The target was an anti-sigma factor antagonist from Streptomycetaceae, possibly a single domain of it: MVIQGASGYGNGDADGQRFSVSVRPGVETVVVALSGELDHDTAAPLRDALEEAVSSGARRVLADCTGLSFCDSTGLNALLQARLAAEGTGARLELAALQPVVARMFQIAGADEVFRTYESLDEALAQD

The starting binder was a nanobody, numbered sequentially along its chain: EVQLVESGGGLVQAGGSLRLSCVASGITIGMEIGAWYRQPPGNERDWVATIVGDITLYADSVKGRFTVSRDNAKNTLYLQMNSLEPEDTATYYCWDFSAAIWGQGTLVTVSS

A model of the two together, with the target as the first chain:
Amino acid sequence: MVIQGASGYGNGDADGQRFSVSVRPGVETVVVALSGELDHDTAAPLRDALEEAVSSGARRVLADCTGLSFCDSTGLNALLQARLAAEGTGARLELAALQPVVARMFQIAGADEVFRTYESLDEALAQD
Amino acid sequence: EVQLVESGGGLVQAGGSLRLSCVASGITIGMEIGAWYRQPPGNERDWVATIVGDITLYADSVKGRFTVSRDNAKNTLYLQMNSLEPEDTATYYCWDFSAAIWGQGTLVTVSS
């Protein structure tokens, strides 16, 4: 058993987590909420959550990026690889609520042309 | 001081090919993500292609005709442009995401 961020270590920073993911399960749509900084060192929880969402039979995986405060080129590559993996099983990976800094980086890289994105999670959930 | 220098532009007939190069200087190998844009005369700068690690992305208007690649040993990003059309006429710019800078551009003119 790995216990990370056991209480008291470094007050608030003791968790050492710069990135976390939480999953809201569903039959057709699984929501994966991203929080923190996504890069090479932190991409494993994202990959794990997306693999589980796809294996659960979800046809749509929706990444809620409200809490995604940072994404560098390695983080973008991890998201692009996850998109390809989902498509390989017939699922779609879509993004919602990108923060302006991350959205700008995605726009310059042309990623906004390959991901379906929504301005808010509510808008994304209103779509079929 | 960091610089990106595009080259390889010129005048070419429709249906022809050109290979653009973007050489980075003043930085170590760091074009982990690099992009090509183009600015047609009198228009805004449009995204053309991006390379992110081992993934390449293309604007719909150039898919199948253009190929982005890089040679990290030479600090160089490439754009191979085939089956050129007059609508591809533009100044082509490269962008390096690690340094967050543009090059000065290289003009491509495709005549019919």

Every structure and every effect on binding described here was computed, not measured.

The first mutant, Phe97→Met in the binder's CDR3, was predicted to strengthen binding and became the incumbent, the design on which later changes were made. The phenylalanine had rested against the target's Ile108 and Ala109, whereas methionine reached its Met105. A flexible hydrophobic chain may have suited this helical surface better than a rigid ring.

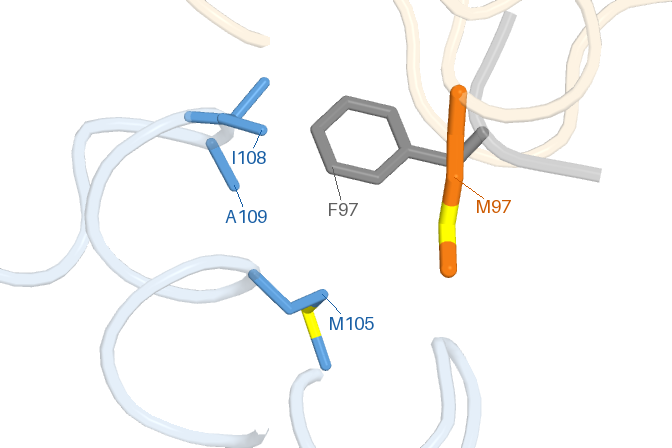
Phe97→Met, with the old side chain in gray, the new one in orange, and target residues Met105, Ile108 and Ala109 in blue. The close-ups each come from a single predicted structure, whose polar contacts are dashed; the text follows the consensus of the predictions, so the two can differ.

Val52→Tyr, in CDR2, was predicted to be severely damaging. Valine had nestled among the target's Leu76, Asn77 and Leu80, its backbone hydrogen-bonded to Asn77. With tyrosine, the nanobody could not be placed reliably, perhaps because the ring was too large for that space.

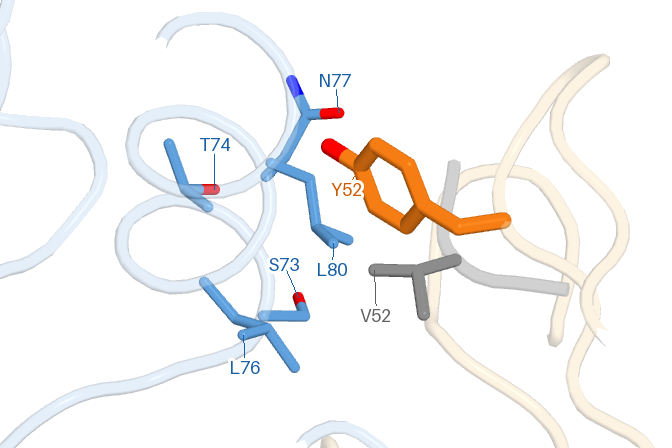
Val52→Tyr beside target residues Leu76, Asn77 and Leu80.

Pairing Val52→Ile with Gly53→Asn gave a mutant inferior by the score. Isoleucine kept the target's Leu76 but lost Leu80 and the backbone bond to Asn77, while the new asparagine only grazed the target's Ser73 and Asn77. Either change might have displaced the loop, and neither was kept.

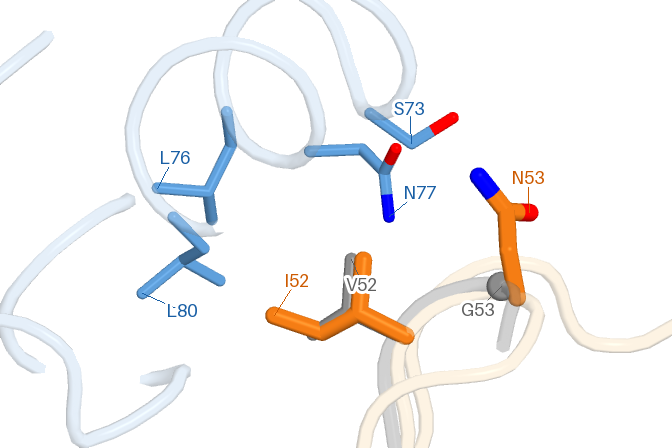
Val52→Ile and Gly53→Asn with target residues Ser73, Leu76, Asn77 and Leu80.

Ile33→Leu in CDR1 and Ala100→Asp in CDR3 were together predicted to be highly advantageous, and both entered the incumbent. Leucine preserved the contact with the target's Ser73 and added Ala109. Where alanine had lacked a steady partner, aspartate formed a salt bridge with the target's Arg104, and the binder's Trp102 also settled against target Ile108. Charge pairing and closer hydrophobic fit plausibly both helped, though their shares could not be separated.

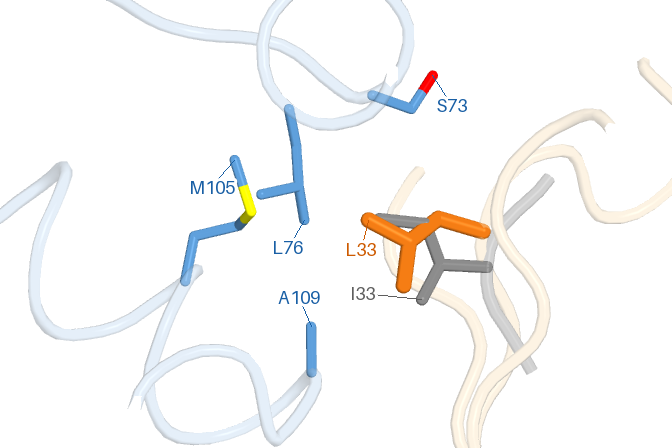
Ile33→Leu among target residues Ser73, Leu76, Met105 and Ala109.

Gly30→Asp, in CDR1, was predicted to be tolerated but brought no gain, so glycine stayed. Neither residue made lasting contact with the target, and the added charge presumably had nothing to pair with.

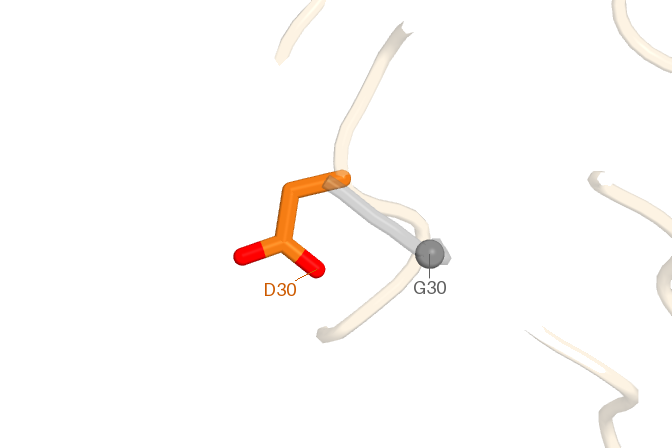
Gly30→Asp, with no target residue near enough to be drawn.

The mutant combining Leu33→Asn and Val52→Met was far inferior by the score. In the incumbent, Leu33 lay against the target's Ser73 and Ala109, and Val52 against its Ser73 and Asn77. The mutant yielded no trustworthy arrangement of the complex, so the cause could have been polarity at 33, extra length at 52, or both.

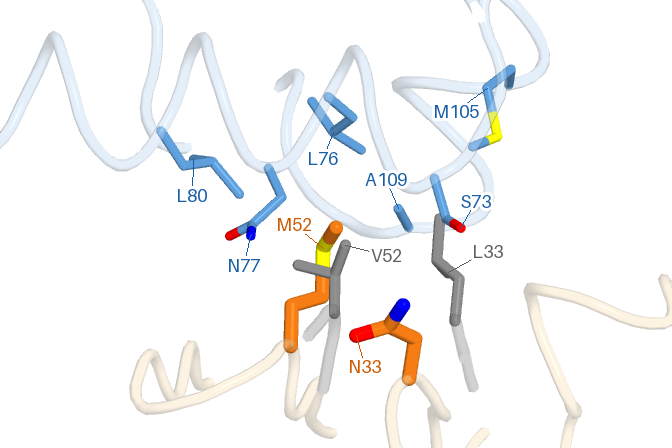
Leu33→Asn and Val52→Met near target residues Ser73, Asn77 and Ala109.

Asp54→Ser, in CDR2, was predicted to weaken binding. Aspartate had hydrogen-bonded to the target's Asn77 and Gln81, one helical turn apart, and serine merely brushed them. A short hydroxyl probably could not span two amides as the carboxylate had.

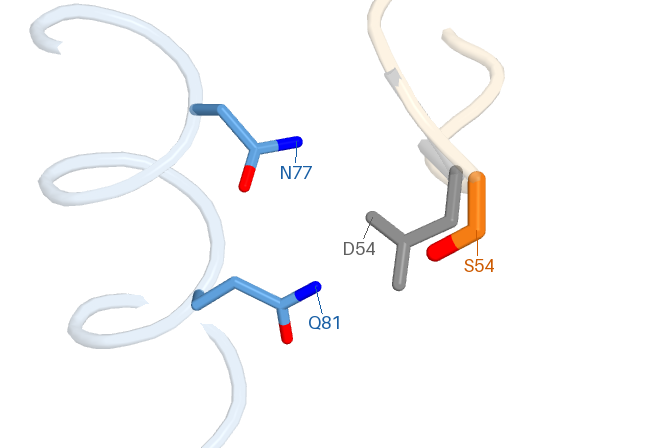
Asp54→Ser facing target residues Asn77 and Gln81.

Further along CDR2, Leu57→Arg was predicted to weaken binding sharply. Leucine had covered a hydrophobic patch formed by the target's Leu80 and Val114, and with arginine no convincing binding mode emerged. A long, charged side chain was likely a poor match for that greasy surface.

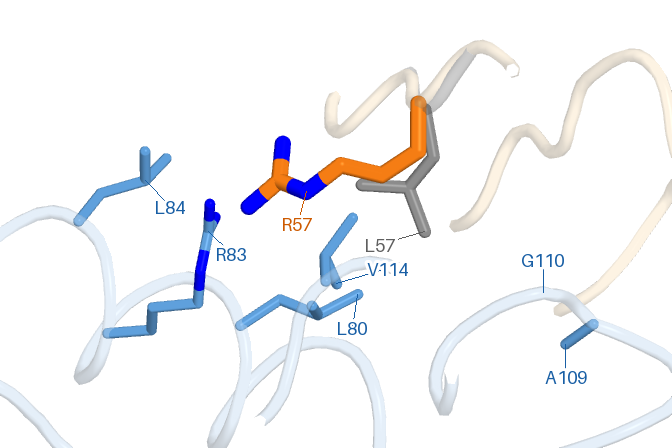
Leu57→Arg laid onto the earlier design's pose, near target residues Leu80, Arg83, Leu84 and Val114.

Val52→Ile together with Asp54→Glu was predicted to be very damaging. Isoleucine retained valine's contacts this time and added the target's Leu76, but glutamate lost the hydrogen bonds to its Asn77 and Gln81. That suggested that reach mattered at 54 even with the charge preserved, although isoleucine could have shared the blame.

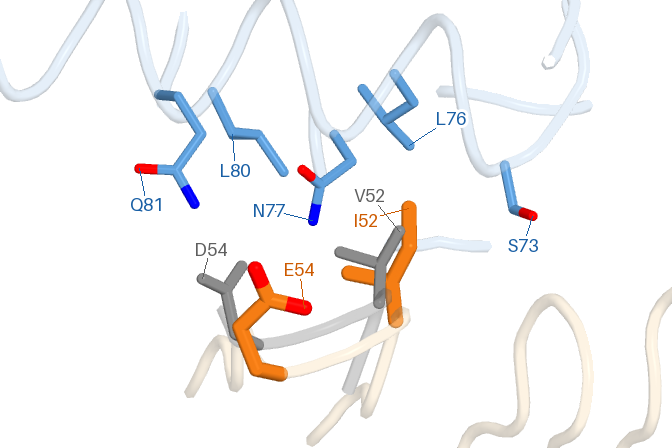
Val52→Ile and Asp54→Glu with target residues Leu76, Asn77 and Gln81.

Glu32→Asp in CDR1 with Gly53→Leu in CDR2 was superior by the score, and this mutant became the incumbent. Position 32 only skimmed the target's Ser73 before and after. Leucine leaned on the target's Asn77, which glycine had scarcely reached, and the binder's Val52 regained target Leu80. The contacts pointed to a snugger CDR2, but neither change was tried alone.

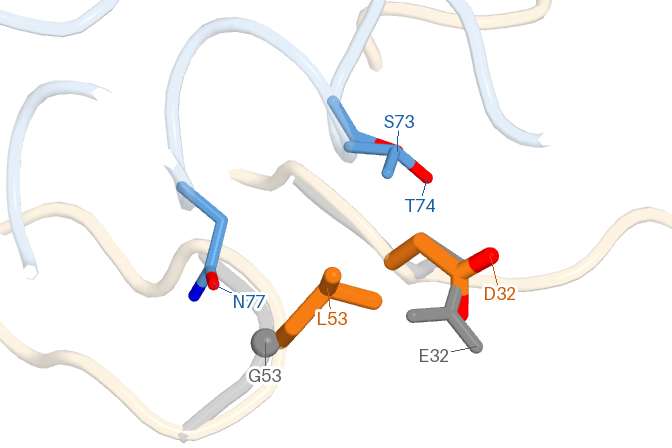
Glu32→Asp and Gly53→Leu beside target residues Ser73, Thr74 and Asn77.

Trp95→Asp, in CDR3, was predicted to weaken binding greatly. Tryptophan had pressed against the target's Ile108, which aspartate hardly met, and the binder's Trp102 lost that residue too. A new contact between framework Trp47 and target Val114 evidently did not compensate for replacing a broad hydrophobic ring with a small charge.

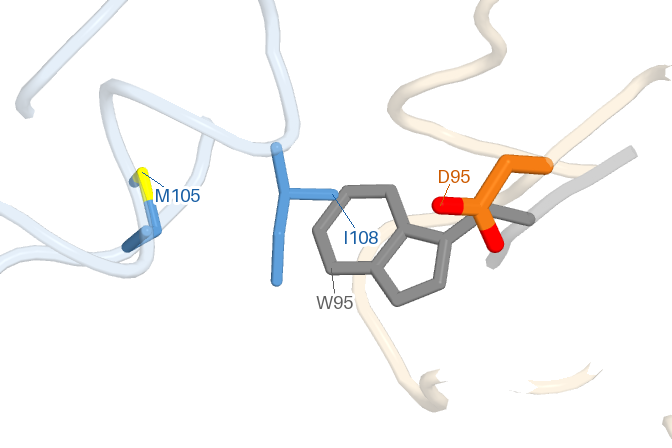
Trp95→Asp near target residues Met105 and Ile108.

Thr50→Tyr, in CDR2, proved far inferior by the score. Threonine had sat against the target's Ala109 and hydrogen-bonded to its backbone, whereas the tyrosine mutant found no dependable position on the target. So close an approach to the main chain probably left no room for a ring.

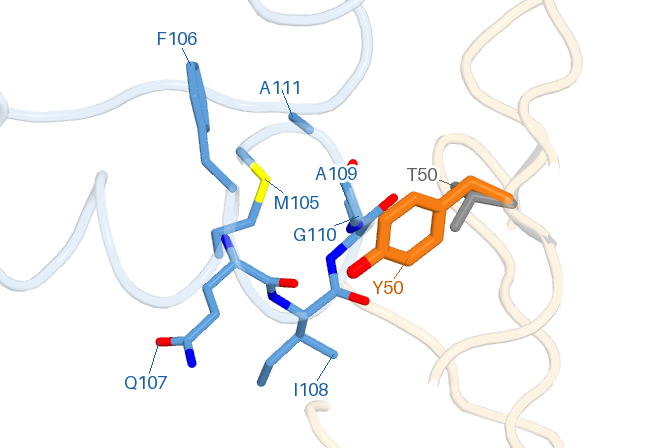
Thr50→Tyr laid onto the earlier design's pose, with the target stretch from Met105 to Ala111.

Gly34→Ala, in CDR1, left predicted binding about the same and was not adopted. Neither residue engaged the target steadily. The binder's Met97 lost a contact it had by then made with target Ser73, apparently at little cost.

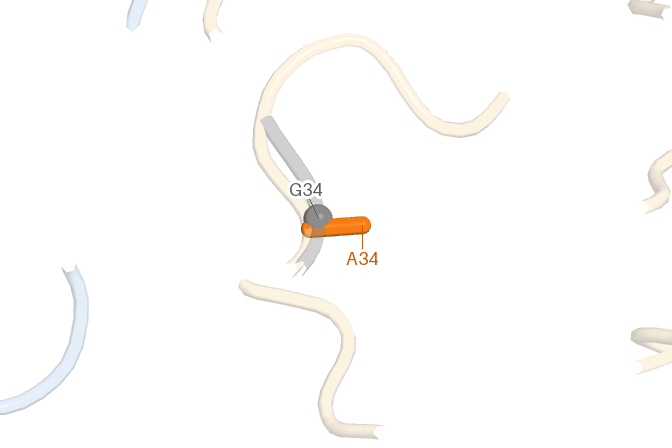
Gly34→Ala, with no target residue close enough to appear.

Thr50→Ser with Leu57→Ile was predicted to be tolerated, without displacing the incumbent. Serine, which shares threonine's hydroxyl, kept the bond to the backbone of target Ala109, and the binder's Trp47 gained one there. Isoleucine held the target's Val114 but released Leu80, while the binder's Met97 left target Asp72. These gains and losses may have cancelled.

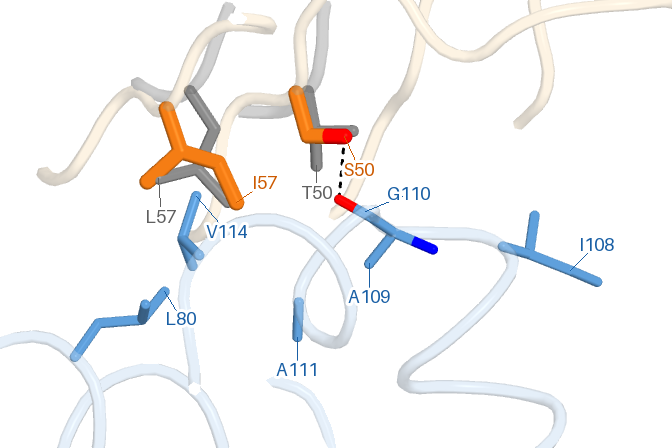
Thr50→Ser and Leu57→Ile with target residues Leu80, Ala109 and Val114.

The combination of Leu53→Tyr and Trp95→Met was predicted to be heavily damaging. Tyrosine stayed against the target's Asn77 and added a hydrogen bond to Thr74, and methionine still touched target Ile108, now joined by the binder's Met97. However, the binder's Val52 and Asp54 both lost their hydrogen bonds to Asn77, and Val52 slipped off target Leu76. The new bond may have come at the expense of a better network, though the smaller side chain at 95 could also have mattered.

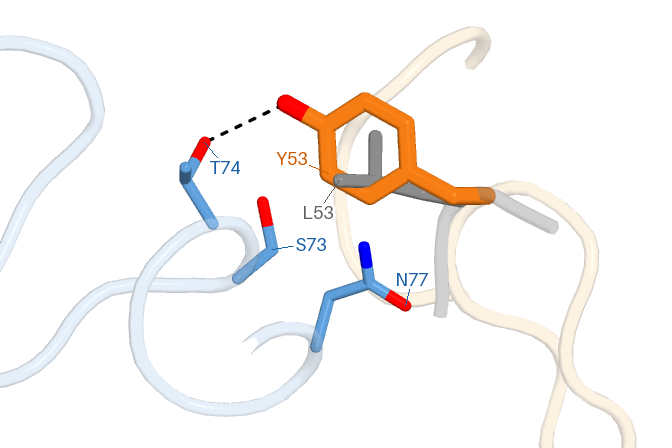
Leu53→Tyr beside target residues Ser73, Thr74 and Asn77.

Asp54→His was inferior by the score. The hydrogen bonds to the target's Asn77 and Gln81 disappeared, leaving a glancing contact with Asn77. Like serine and glutamate, histidine seemed unable to reproduce aspartate's geometry.

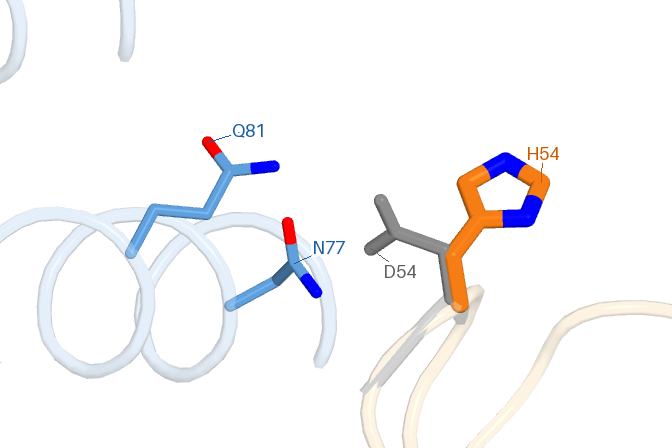
Asp54→His facing target residues Asn77 and Gln81.

Asp32→Gly was predicted to weaken binding. Its own contacts did not explain this, since both residues only grazed the target's Ser73. The neighbouring binder residue Leu33 did lose its hold on Ser73, so glycine may have loosened CDR1.

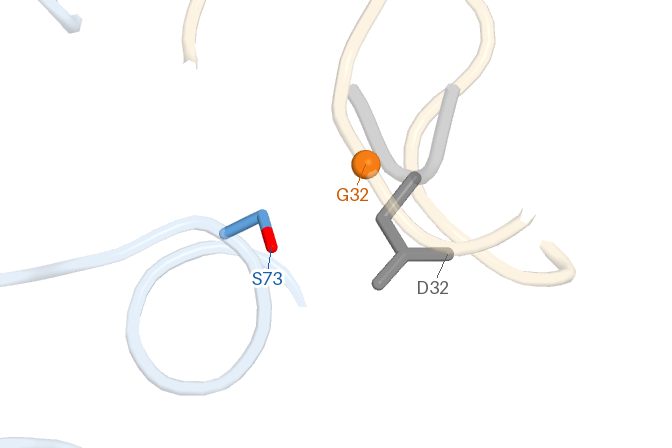
Asp32→Gly near target residue Ser73.

Thr50→Ser with Asp100→Pro was predicted to be damaging. Serine again kept its bond to the target's Ala109, but proline gave up the salt bridge to Arg104. The binder's Leu33 and Met97 also left target Ser73, and its Trp102 left target Ile108. Because serine had appeared in a tolerated pair, proline was the likelier cause, through lost charge or a reshaped CDR3.

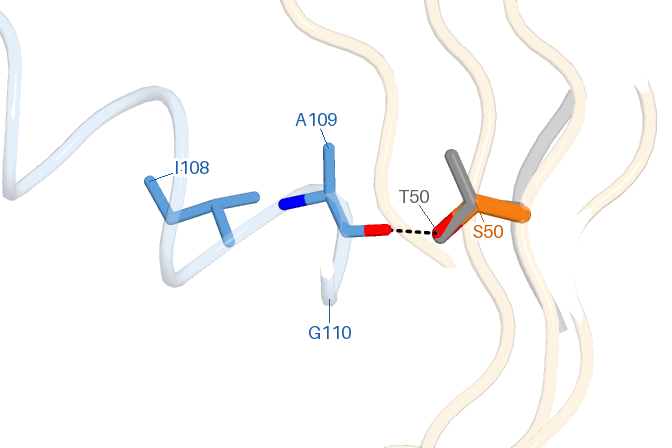
Thr50→Ser with target residues Ile108, Ala109 and Gly110.

Thr50→Ser with Leu53→Met was roughly level with the incumbent by the score and was not kept. Serine behaved as before. Methionine spread from the target's Asn77 to its Ser73 and Thr74, while the binder's Val52 lost Ser73, so wider contact brought no predicted advantage.

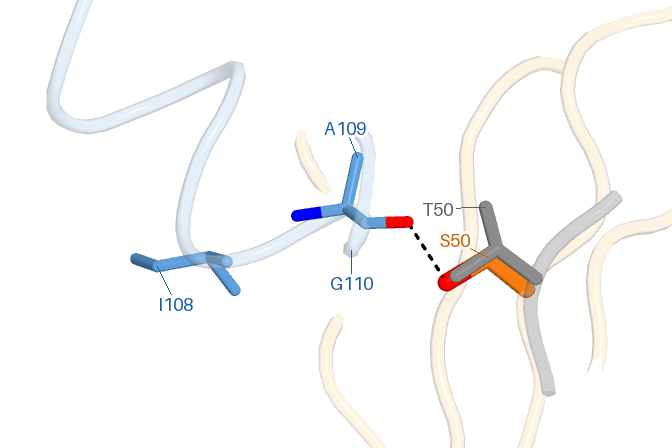
Thr50→Ser beside the target's Ile108, Ala109 and Gly110.

The best design overall carried Glu32→Asp, Ile33→Leu, Gly53→Leu, Phe97→Met and Ala100→Asp. It was far superior to the start by the score, and its interface was modelled with confidence.

Its sequence was: EVQLVESGGGLVQAGGSLRLSCVASGITIGMDLGAWYRQPPGNERDWVATIVLDITLYADSVKGRFTVSRDNAKNTLYLQMNSLEPEDTATYYCWDMSADIWGQGTLVTVSS

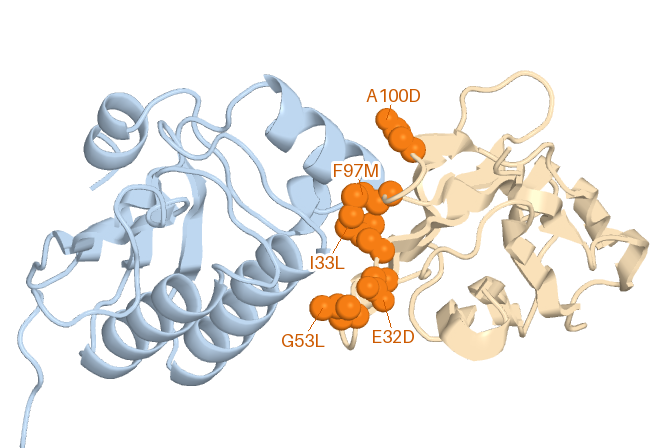
The final complex, with the target in pale blue, the binder in pale orange, and side chains that differ from the start as orange spheres.

The predictions favored a binder that held two parts of this target. Along the target helix from Ser73 to Gln81, they favored a compact valine at binder position 52, leucine or methionine at 53, and aspartate at 54 to bridge the target's Asn77 and Gln81. The binder's hydrophobic Ile55 and Leu57 covered target Leu80, with Leu57 extending to Val114, while its Leu33 met target Ser73.

Around the target's Arg104 to Ala109, they favored a small hydroxyl side chain at binder position 50, methionine at 97 against target Met105, and aspartate at 100 opposite Arg104. The binder's aromatic Tyr37, Trp95 and Trp102 gathered around target Ile108, and its Trp47 lay over target Ala109, Gly110 and Glu113.

They disfavored bulky rings at binder positions 50 and 52, charged residues in place of Leu57 or Trp95, glycine at 32, and every replacement tried for Asp54. Above all, they favored side chains that fitted the available space and left the hydrogen bonds to the target's Asn77 intact.